Substitutions in an antibody Fv against an Asp23/Gls24 family protein

The target is an Asp23/Gls24 family envelope stress response protein from Coprothermobacter.

Target sequence: MKIRIKAKAIAQYLSKVIKSCYGITSVPKSSLKDYASGLVGLYAYDEGVLVRIKDNVVYATVHVVVDPLSPIAAIVKNLRESLDYAFKKLLIKDYEVDVKIHVAKERA

Starting Fv, with heavy (HC) and light (LC) chains each numbered sequentially: VH: QVQLQQSGPGLVKPSGTLSLTCAVSGASVDSVYWWSWVRQSPGRGLEWIGGIFLLEVINYSPSLKSRVTMSVDQPKNQFSLHLTSVTAADTAVYYCARDSFGIDYWGQGTLVTVSS VL: DIQLTQSPSSLSVSVGDRVTITCRASQAIGTELAWYQQKPGKAPKLLLYAASTLESGVPSRFSGSGSGTDFTLTISSLQPEDFATYYCQHDGDLNFFGGGTKVEIK

The predicted pose of the binder on its target:
């Protein structure tokens, strides 16, 4: 089945999903936006999410910030389950997700 | 057959709130489409106001963002527009719309006049 | 914000004429452009999307071309039902409409 959803709509939806996941402190904003700007025409971007559609497959890279003292393995598991459900809601069967975990820095 | 049926008052007092509702039949508001509002006036032409995607993602026109709210009533299969602090410049025909790669279904249009 | 400039703003033509309408974007928008037809008292009707893809049920005399900043709508042989106002739209993350082109009977 051919994907008929714009990559930016996918990015916006996934960004909303990851921001609502338990244990996610924030998503990277300025640096990831600058990265996406350098890839204009290749990736759709929204806060914490890069999306590319190639050969009817959705490739999503997801960046999240977690607290260093949090149960990171459980957070990642729940995040991946939420993303799998999000792709089901989008009616997208062929996708790959790369999750990048950033640990929040503590102030001295 | 998808149909979009608009309702709401056509006369609004200055500084008041414009409120319109779009009832959808033949499709679900929780489908993979943008459910959007567009307005048209002689002075401003066609102007996109905003849209809602999958009940969750909302985009608003930057020029209207401070005054606009959109919502979905999923049980009634309806979506709504609210525009606050209206002036004569908000007098226009308002359309609800279904959008994906272009707007393939439009409501019938509602002329909203802002007048004392 | 992206501005779309349509030209001409109006034209007077006869049935059977080839009609060409242009839309210029203030910055490159790839092929994220749609065309609409609107008759008085009616909502706009989608003709083309993705610059050149014909919407289902739209006659083949309508065609679109362009990418980047310059886009064209062509009606190969104008029919009586084609007298209307035509709008281009950038249908990206935000949506912007052109000012319209009124196609009138000569």
């Amino acid at each position: 089945m051919k994907i008929r959803i714009k990559a930016k709509a996918i990015a916006q939806y996934l960004s909303k999903v990851i921001k609502s996941c338990y244990g996610i402190t924030s998503v990277p904003k300025s640096s990831l936006k600058d990265y996406a700007s350098g890839l204009v025409g290749l990736y759709a971007y929204d806060e914490g999410v890069l999306v590319r559609i190639k050969d009817n497959v959705v490739y999503a890279t997801v960046h999240v910030v977690v607290d260093p003292l949090s149960p990171i393995a459980a957070i990642v598991k729940n995040l991946r389950e939420s993303l799998d459900y999000a792709f089901k809601k989008l009616l997208i069967k062929d996708y790959e997700v790369d999750v990048k975990i950033h640990v929040a820095k503590e102030r001295a | 057959q998808v149909q979009l049926q608009q309702s709401g008052p056509g006369l609004v007092k200055p500084s008041g709130t414009l409120s319109l509702t779009c009832a959808v039949s033949g499709a679900s508001v929780d489908s993979v489409y943008w459910w959007s509002w567009v307005r048209q006036s002689p002075g401003r032409g066609l102007e996109w106001i905003g849209g809602i995607f999958l009940l969750e993602v909302i985009n608003y026109s930057p020029s209207l963002k401070s005054r606009v709210t959109m919502s979905v009533d999923q049980p009634k299969n309806q979506f709504s527009l609210h525009l606050t602090s209206v002036t004569a410049a908000d007098t226009a025909v308002y359309y609800c719309a279904r959008d994906s790669f272009g707007i393939d279904y439009w409501g019938q249009g509602t002329l909203v006049t802002v007048s004392s | 914000d992206i501005q779309l400039t349509q030209s001409p703003s109006s034209l007077s033509v006869s049935v059977g004429d080839r009609v060409t309408i242009t839309c210029r974007a203030s910055q490159a928008i790839g092929t994220e452009l749609a065309w609409y037809q609107q008759k008085p008292g009616k909502a706009p009707k989608l003709l083309l999307y993705a610059a050149s893809t014909l919407e289902s049920g739209v006659p083949s005399r309508f065609s679109g071309s362009g990418s980047g900043t310059d886009f064209t709508l062509t009606i190969s042989s104008l029919q009586p039902e084609d007298f209307a106002t035509y709008y281009c739209q950038h249908d990206g993350d935000l949506n912007f409409f052109g000012g319209g082109t009124k196609v009138e009977i000569k």

Every structure and effect described here comes from computational prediction, not from measurement.

1. Assuming the HC F53→V/V57→N candidate were built, would it beat the starting design at binding the target? Prediction: Probably not; it would fall far short. In CDR-H2, F53 lies against target I5, A9, Y13 and L90, and V57 against target Q12 and Y13. The candidate cannot be placed reliably. Both substitutions remove hydrophobic surface, so either could be responsible.

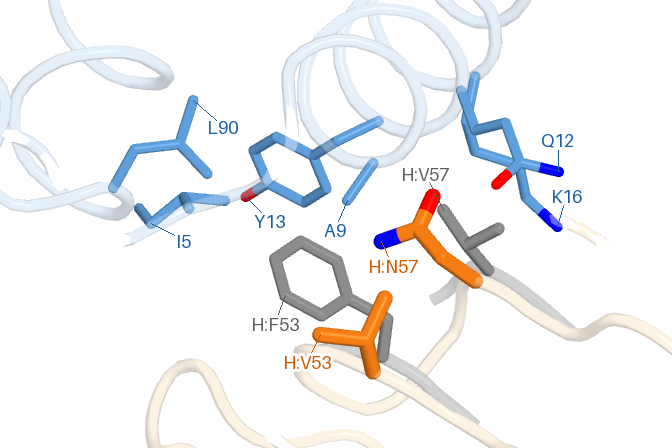
HC F53→V/V57→N overlaid on the earlier pose near target I5, A9, Y13 and L90, with old side chains gray, new ones orange and target residues blue. These views use one predicted model apiece and draw its polar contacts as dashes; the discussion ignores those that don't recur across predictions.

2. How does HC N59→Y with LC D91→T affect binding? Prediction: Very unfavourably. In the parent sequence, N59 in CDR-H2 hydrogen-bonds to target Q12, while D91 in CDR-L3 makes a salt bridge and a backbone hydrogen bond with target K6. No dependable binding arrangement emerges, perhaps because tyrosine is too bulky or threonine too short to preserve these polar links.

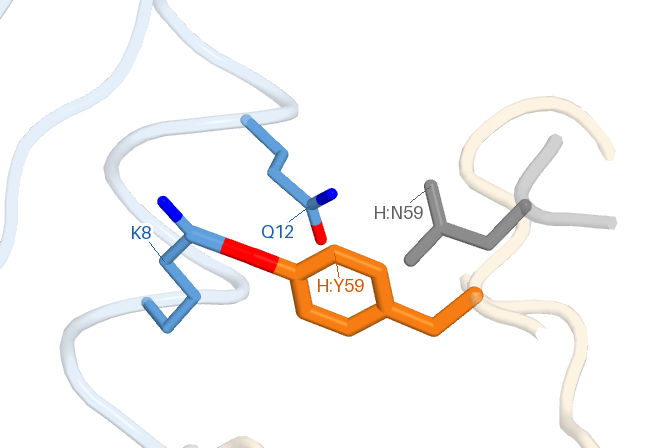
HC N59→Y beside target K8 and Q12.

3. Could HC V32→F/L54→F weaken the interaction? Prediction: Yes, it likely weakens it greatly. V32 in CDR-H1 rests on target I5 and L90, and L54 in CDR-H2 on target Y13 and L90. The candidate's placement is uncertain. Phenylalanine keeps both positions hydrophobic, but two added rings may crowd the space around target L90.

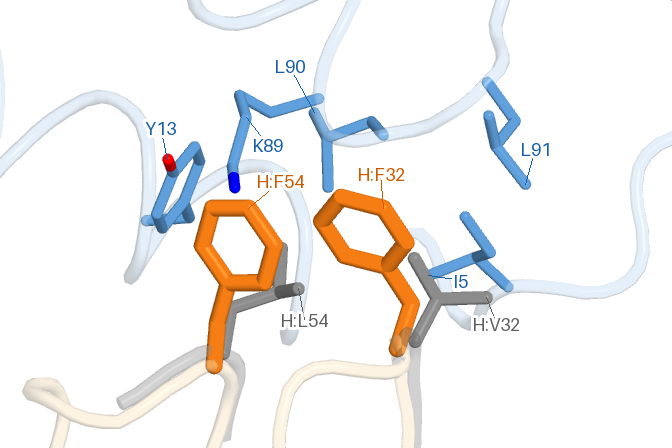
HC V32→F/L54→F overlaid on the earlier pose near target I5, Y13 and L90.

4. I need a binder at least as good as the parent sequence. Does HC S100→Y clear that bar? Prediction: No, it falls short. S100 in CDR-H3 only grazes target K6, whereas tyrosine lies against target R4 and makes a backbone hydrogen bond to it. These added contacts do not explain the decline.

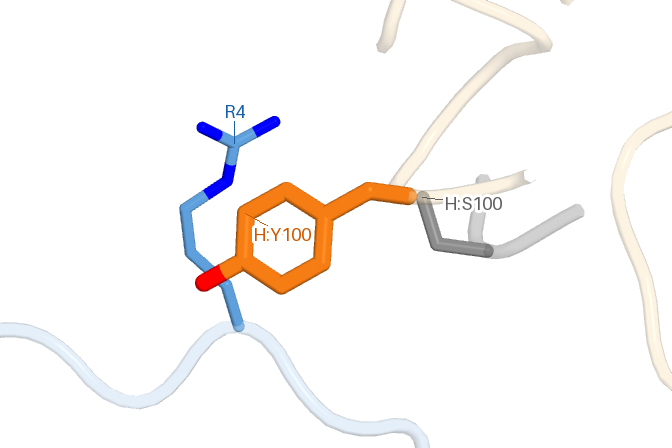
HC S100→Y beside target R4.

5. Does HC L54→I weaken or strengthen the grip on the target? Prediction: Neither; the grip is essentially unchanged. Isoleucine keeps the contact with target Y13 and trades target L90 for K89, which also gains a salt bridge with HC E56. A hydrophobic side chain of the same size seems to serve about equally well. The parent sequence keeps L54.

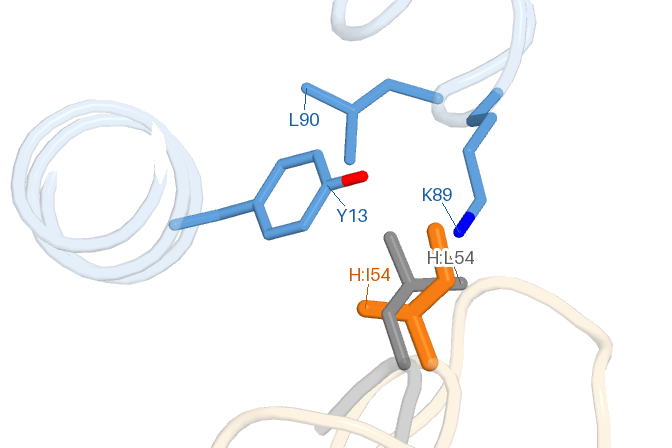
HC L54→I beside target Y13, K89 and L90.

6. Does LC D91→N/G92→S improve binding? Prediction: Yes. N91 retains the backbone hydrogen bond to target K6 and replaces the salt bridge with another hydrogen bond, suggesting that this lysine can be held without an opposite charge. Position 92 only brushes target K6 before and after. The contacts do not show which substitution helps, and both enter the parent sequence.

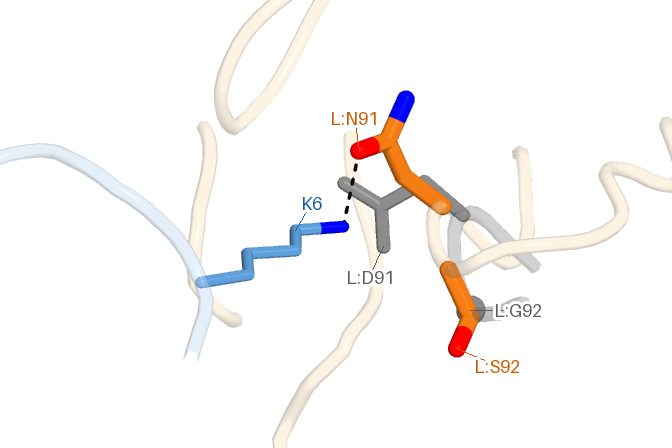
LC D91→N/G92→S beside target K6.

7. If built, would HC L54→A with LC N91→W outperform this parent sequence? Prediction: Probably not; it would fall far behind. Alanine loses the contacts with target Y13 and L90, and tryptophan loses the hydrogen bonds to target K6. The binder also moves, separating HC D30 from target K89, HC V57 from target Y13 and LC D93 from target K8. Either substitution could be the cause.

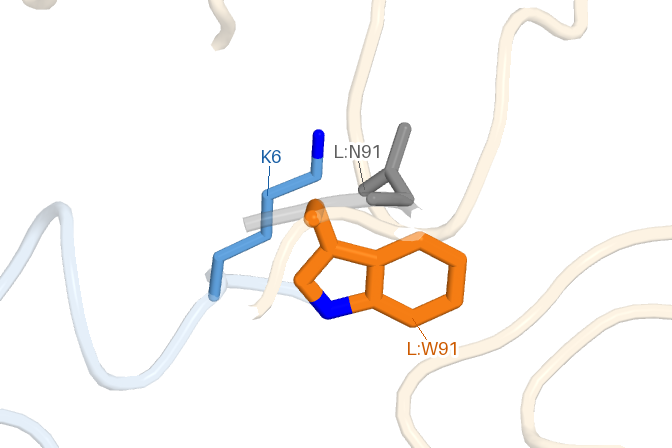
LC N91→W beside target K6, with the parent overlaid on the candidate's pose.

8. What is the effect of HC N59→Q with LC D93→Y? Prediction: Binding suffers badly. Glutamine keeps an amide but hardly reaches target Q12, so the hydrogen bond disappears. Tyrosine, in CDR-L3, still meets target K8. The binder settles differently, losing the HC D30 salt bridge to target K89 and the HC E56 contacts with target Y13 and K16. Amide reach may matter, although the tyrosine could equally be at fault.

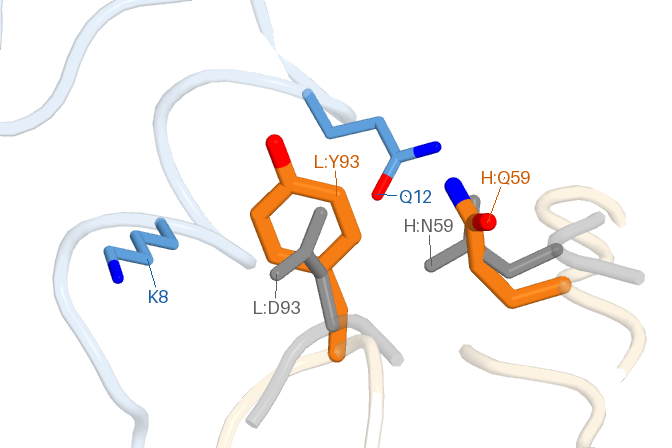
LC D93→Y and HC N59→Q beside target K8 and Q12.

9. Could HC D30→L with LC N91→D loosen the interaction? Prediction: Yes, it likely does. Leucine at this CDR-H1 position cannot keep the salt bridge to target K89 and finds no lasting partner. D91 regains its salt bridge to target K6 but loses the hydrogen bonds. HC W34 picks up target Q12, while HC L54 leaves target L90 and LC D93 leaves target K8. Either of the two lost polar links may matter.

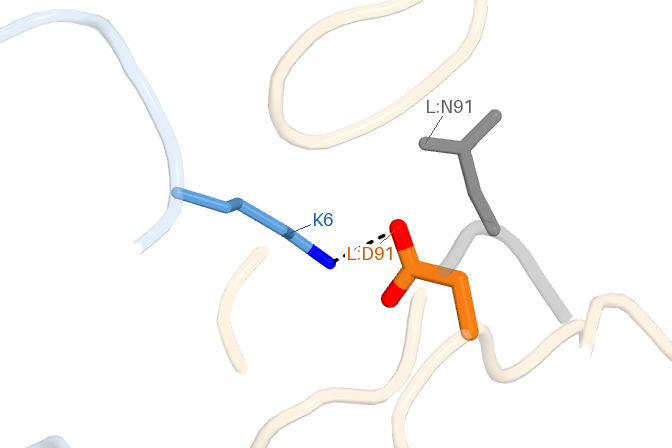
LC N91→D beside target K6.

10. Does HC V32→D/L54→R at least match the parent sequence? Prediction: No, it falls far short. V32 and L54 cover target I5, Y13 and L90, and with both replaced the model finds no convincing fit. Charged groups are costly to bury, which plausibly makes them poor partners for this largely nonpolar patch.

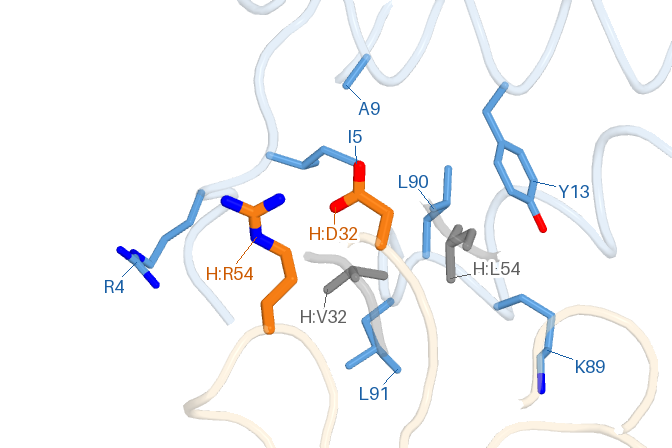
HC V32→D/L54→R near target I5, Y13, K89 and L90.

11. Would HC F53→I/S100→D tighten or loosen the binder's hold? Prediction: Loosen it, by a lot. Isoleucine removes the ring spanning target I5, A9, Y13 and L90. Aspartate adds a negative charge where serine lightly touches target R4 and K6, which looks complementary, yet the complex is not modelled reliably. Losing the ring is a plausible but unproven cause.

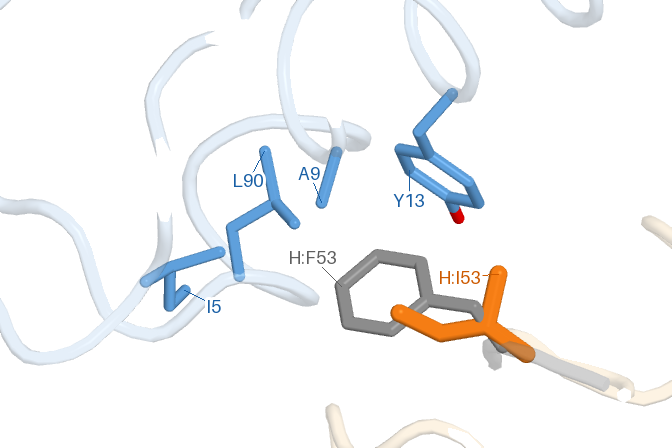
HC F53→I overlaid on the earlier pose near target I5, A9, Y13 and L90.

12. Does HC F53→W with LC S92→T improve binding? Prediction: No, it makes binding much worse. No trustworthy arrangement is found. Since S92 only skims target K6, suspicion falls on tryptophan, which may be too large for the space F53 fills. Smaller and larger replacements for F53 both fare poorly, though always alongside another substitution.

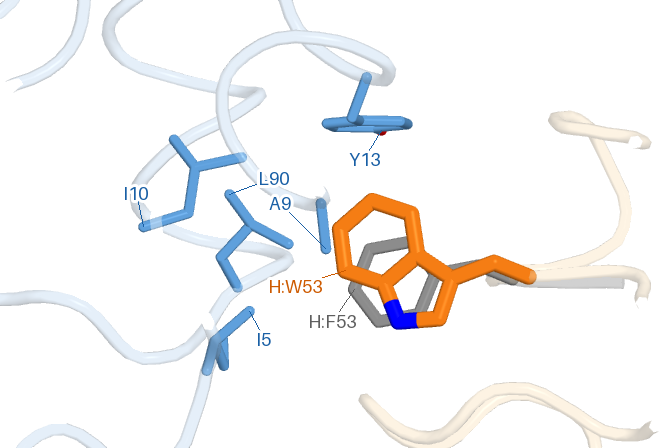
HC F53→W near target I5, A9, I10, Y13 and L90.

13. Assuming HC V32→P were built, would it beat the parent sequence? Prediction: Most likely, yes. Proline keeps valine's contacts with target I5 and L90 and adds target L91, while HC L54 gains target K89. Its compact, nonpolar ring appears to suit this patch and may also stiffen CDR-H1. P32 joins the parent sequence.

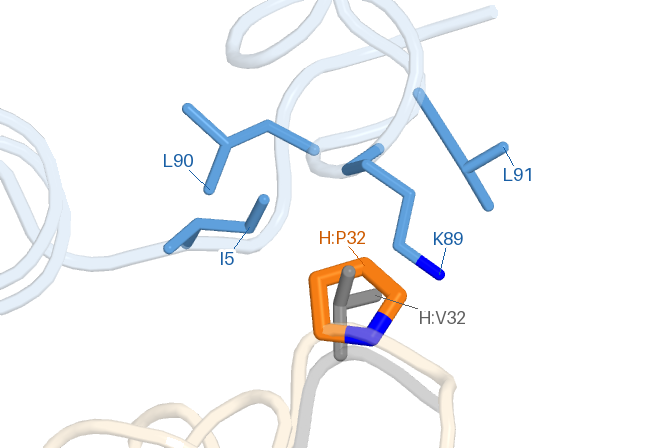
HC V32→P beside target I5, K89, L90 and L91.

14. How would you characterise HC L54→P with LC S92→G? Prediction: Favourable; binding improves. Proline keeps target Y13 but gives up target K89 and L90. Neighbouring HC L55 now lies against target Y13 and K16, with a backbone hydrogen bond to K16, as HC E56 and V57 let go of Y13. Position 92, glycine again, remains marginal to target K6. A reshaped CDR-H2 may explain the gain, although the proline is not tested alone. Both substitutions are carried forward.

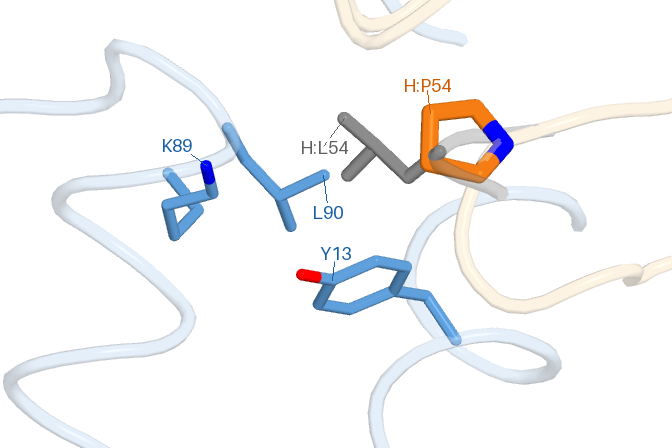
HC L54→P beside target Y13, K89 and L90.

15. Could HC S100→Y weaken the interaction in this parent sequence? Prediction: Yes, it likely weakens it. S100 now hydrogen-bonds to target R4. Tyrosine instead makes a backbone hydrogen bond and leans against that arginine, as LC Y49 also comes to lie against it. As in candidate 4, extra contact fails to help, for reasons the contacts do not reveal. S100 stays.

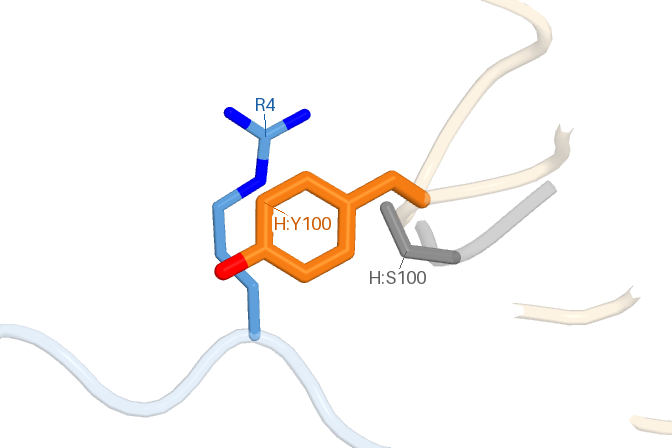
HC S100→Y beside target R4.

The best design overall is candidate 14, which differs from the start by HC V32→P/L54→P and LC D91→N. Its interface is modelled with confidence, and it is predicted to bind far better than the starting Fv.

Final sequence: VH: QVQLQQSGPGLVKPSGTLSLTCAVSGASVDSPYWWSWVRQSPGRGLEWIGGIFPLEVINYSPSLKSRVTMSVDQPKNQFSLHLTSVTAADTAVYYCARDSFGIDYWGQGTLVTVSS VL: DIQLTQSPSSLSVSVGDRVTITCRASQAIGTELAWYQQKPGKAPKLLLYAASTLESGVPSRFSGSGSGTDFTLTISSLQPEDFATYYCQHNGDLNFFGGGTKVEIK

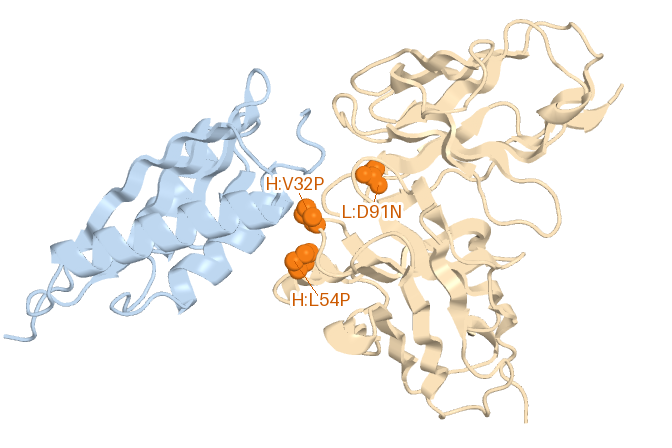
The final complex, with the target pale blue, the binder pale orange and side chains that differ from the start as orange spheres.

What does this target want from a binder? The predictions favour close-fitting nonpolar side chains over target I5, A9, Y13, L90 and L91. HC F53 supplies the central aromatic ring, flanked by W34 and compact prolines at 32 and 54. HC L55 and V57 extend the cover to target K16 and Q12, with backbone hydrogen bonds from HC L55 and E56 to K16.

Around this patch, they favour short polar partners: HC D30 for target K89, HC N59 for target Q12, HC S100 for target R4 and LC N91 for target K6. HC F101 lies against target R4 and K6, LC framework residue Y49 hydrogen-bonds to target R4, and LC D93 meets target K8.

The clearest thing to avoid is tyrosine at HC 100, which lowers predicted binding twice on its own. Paired substitutions also argue, less directly, against resizing HC F53, putting phenylalanine or charge at HC 32 and 54, removing the HC D30 charge, or enlarging HC N59, LC N91 or LC D93.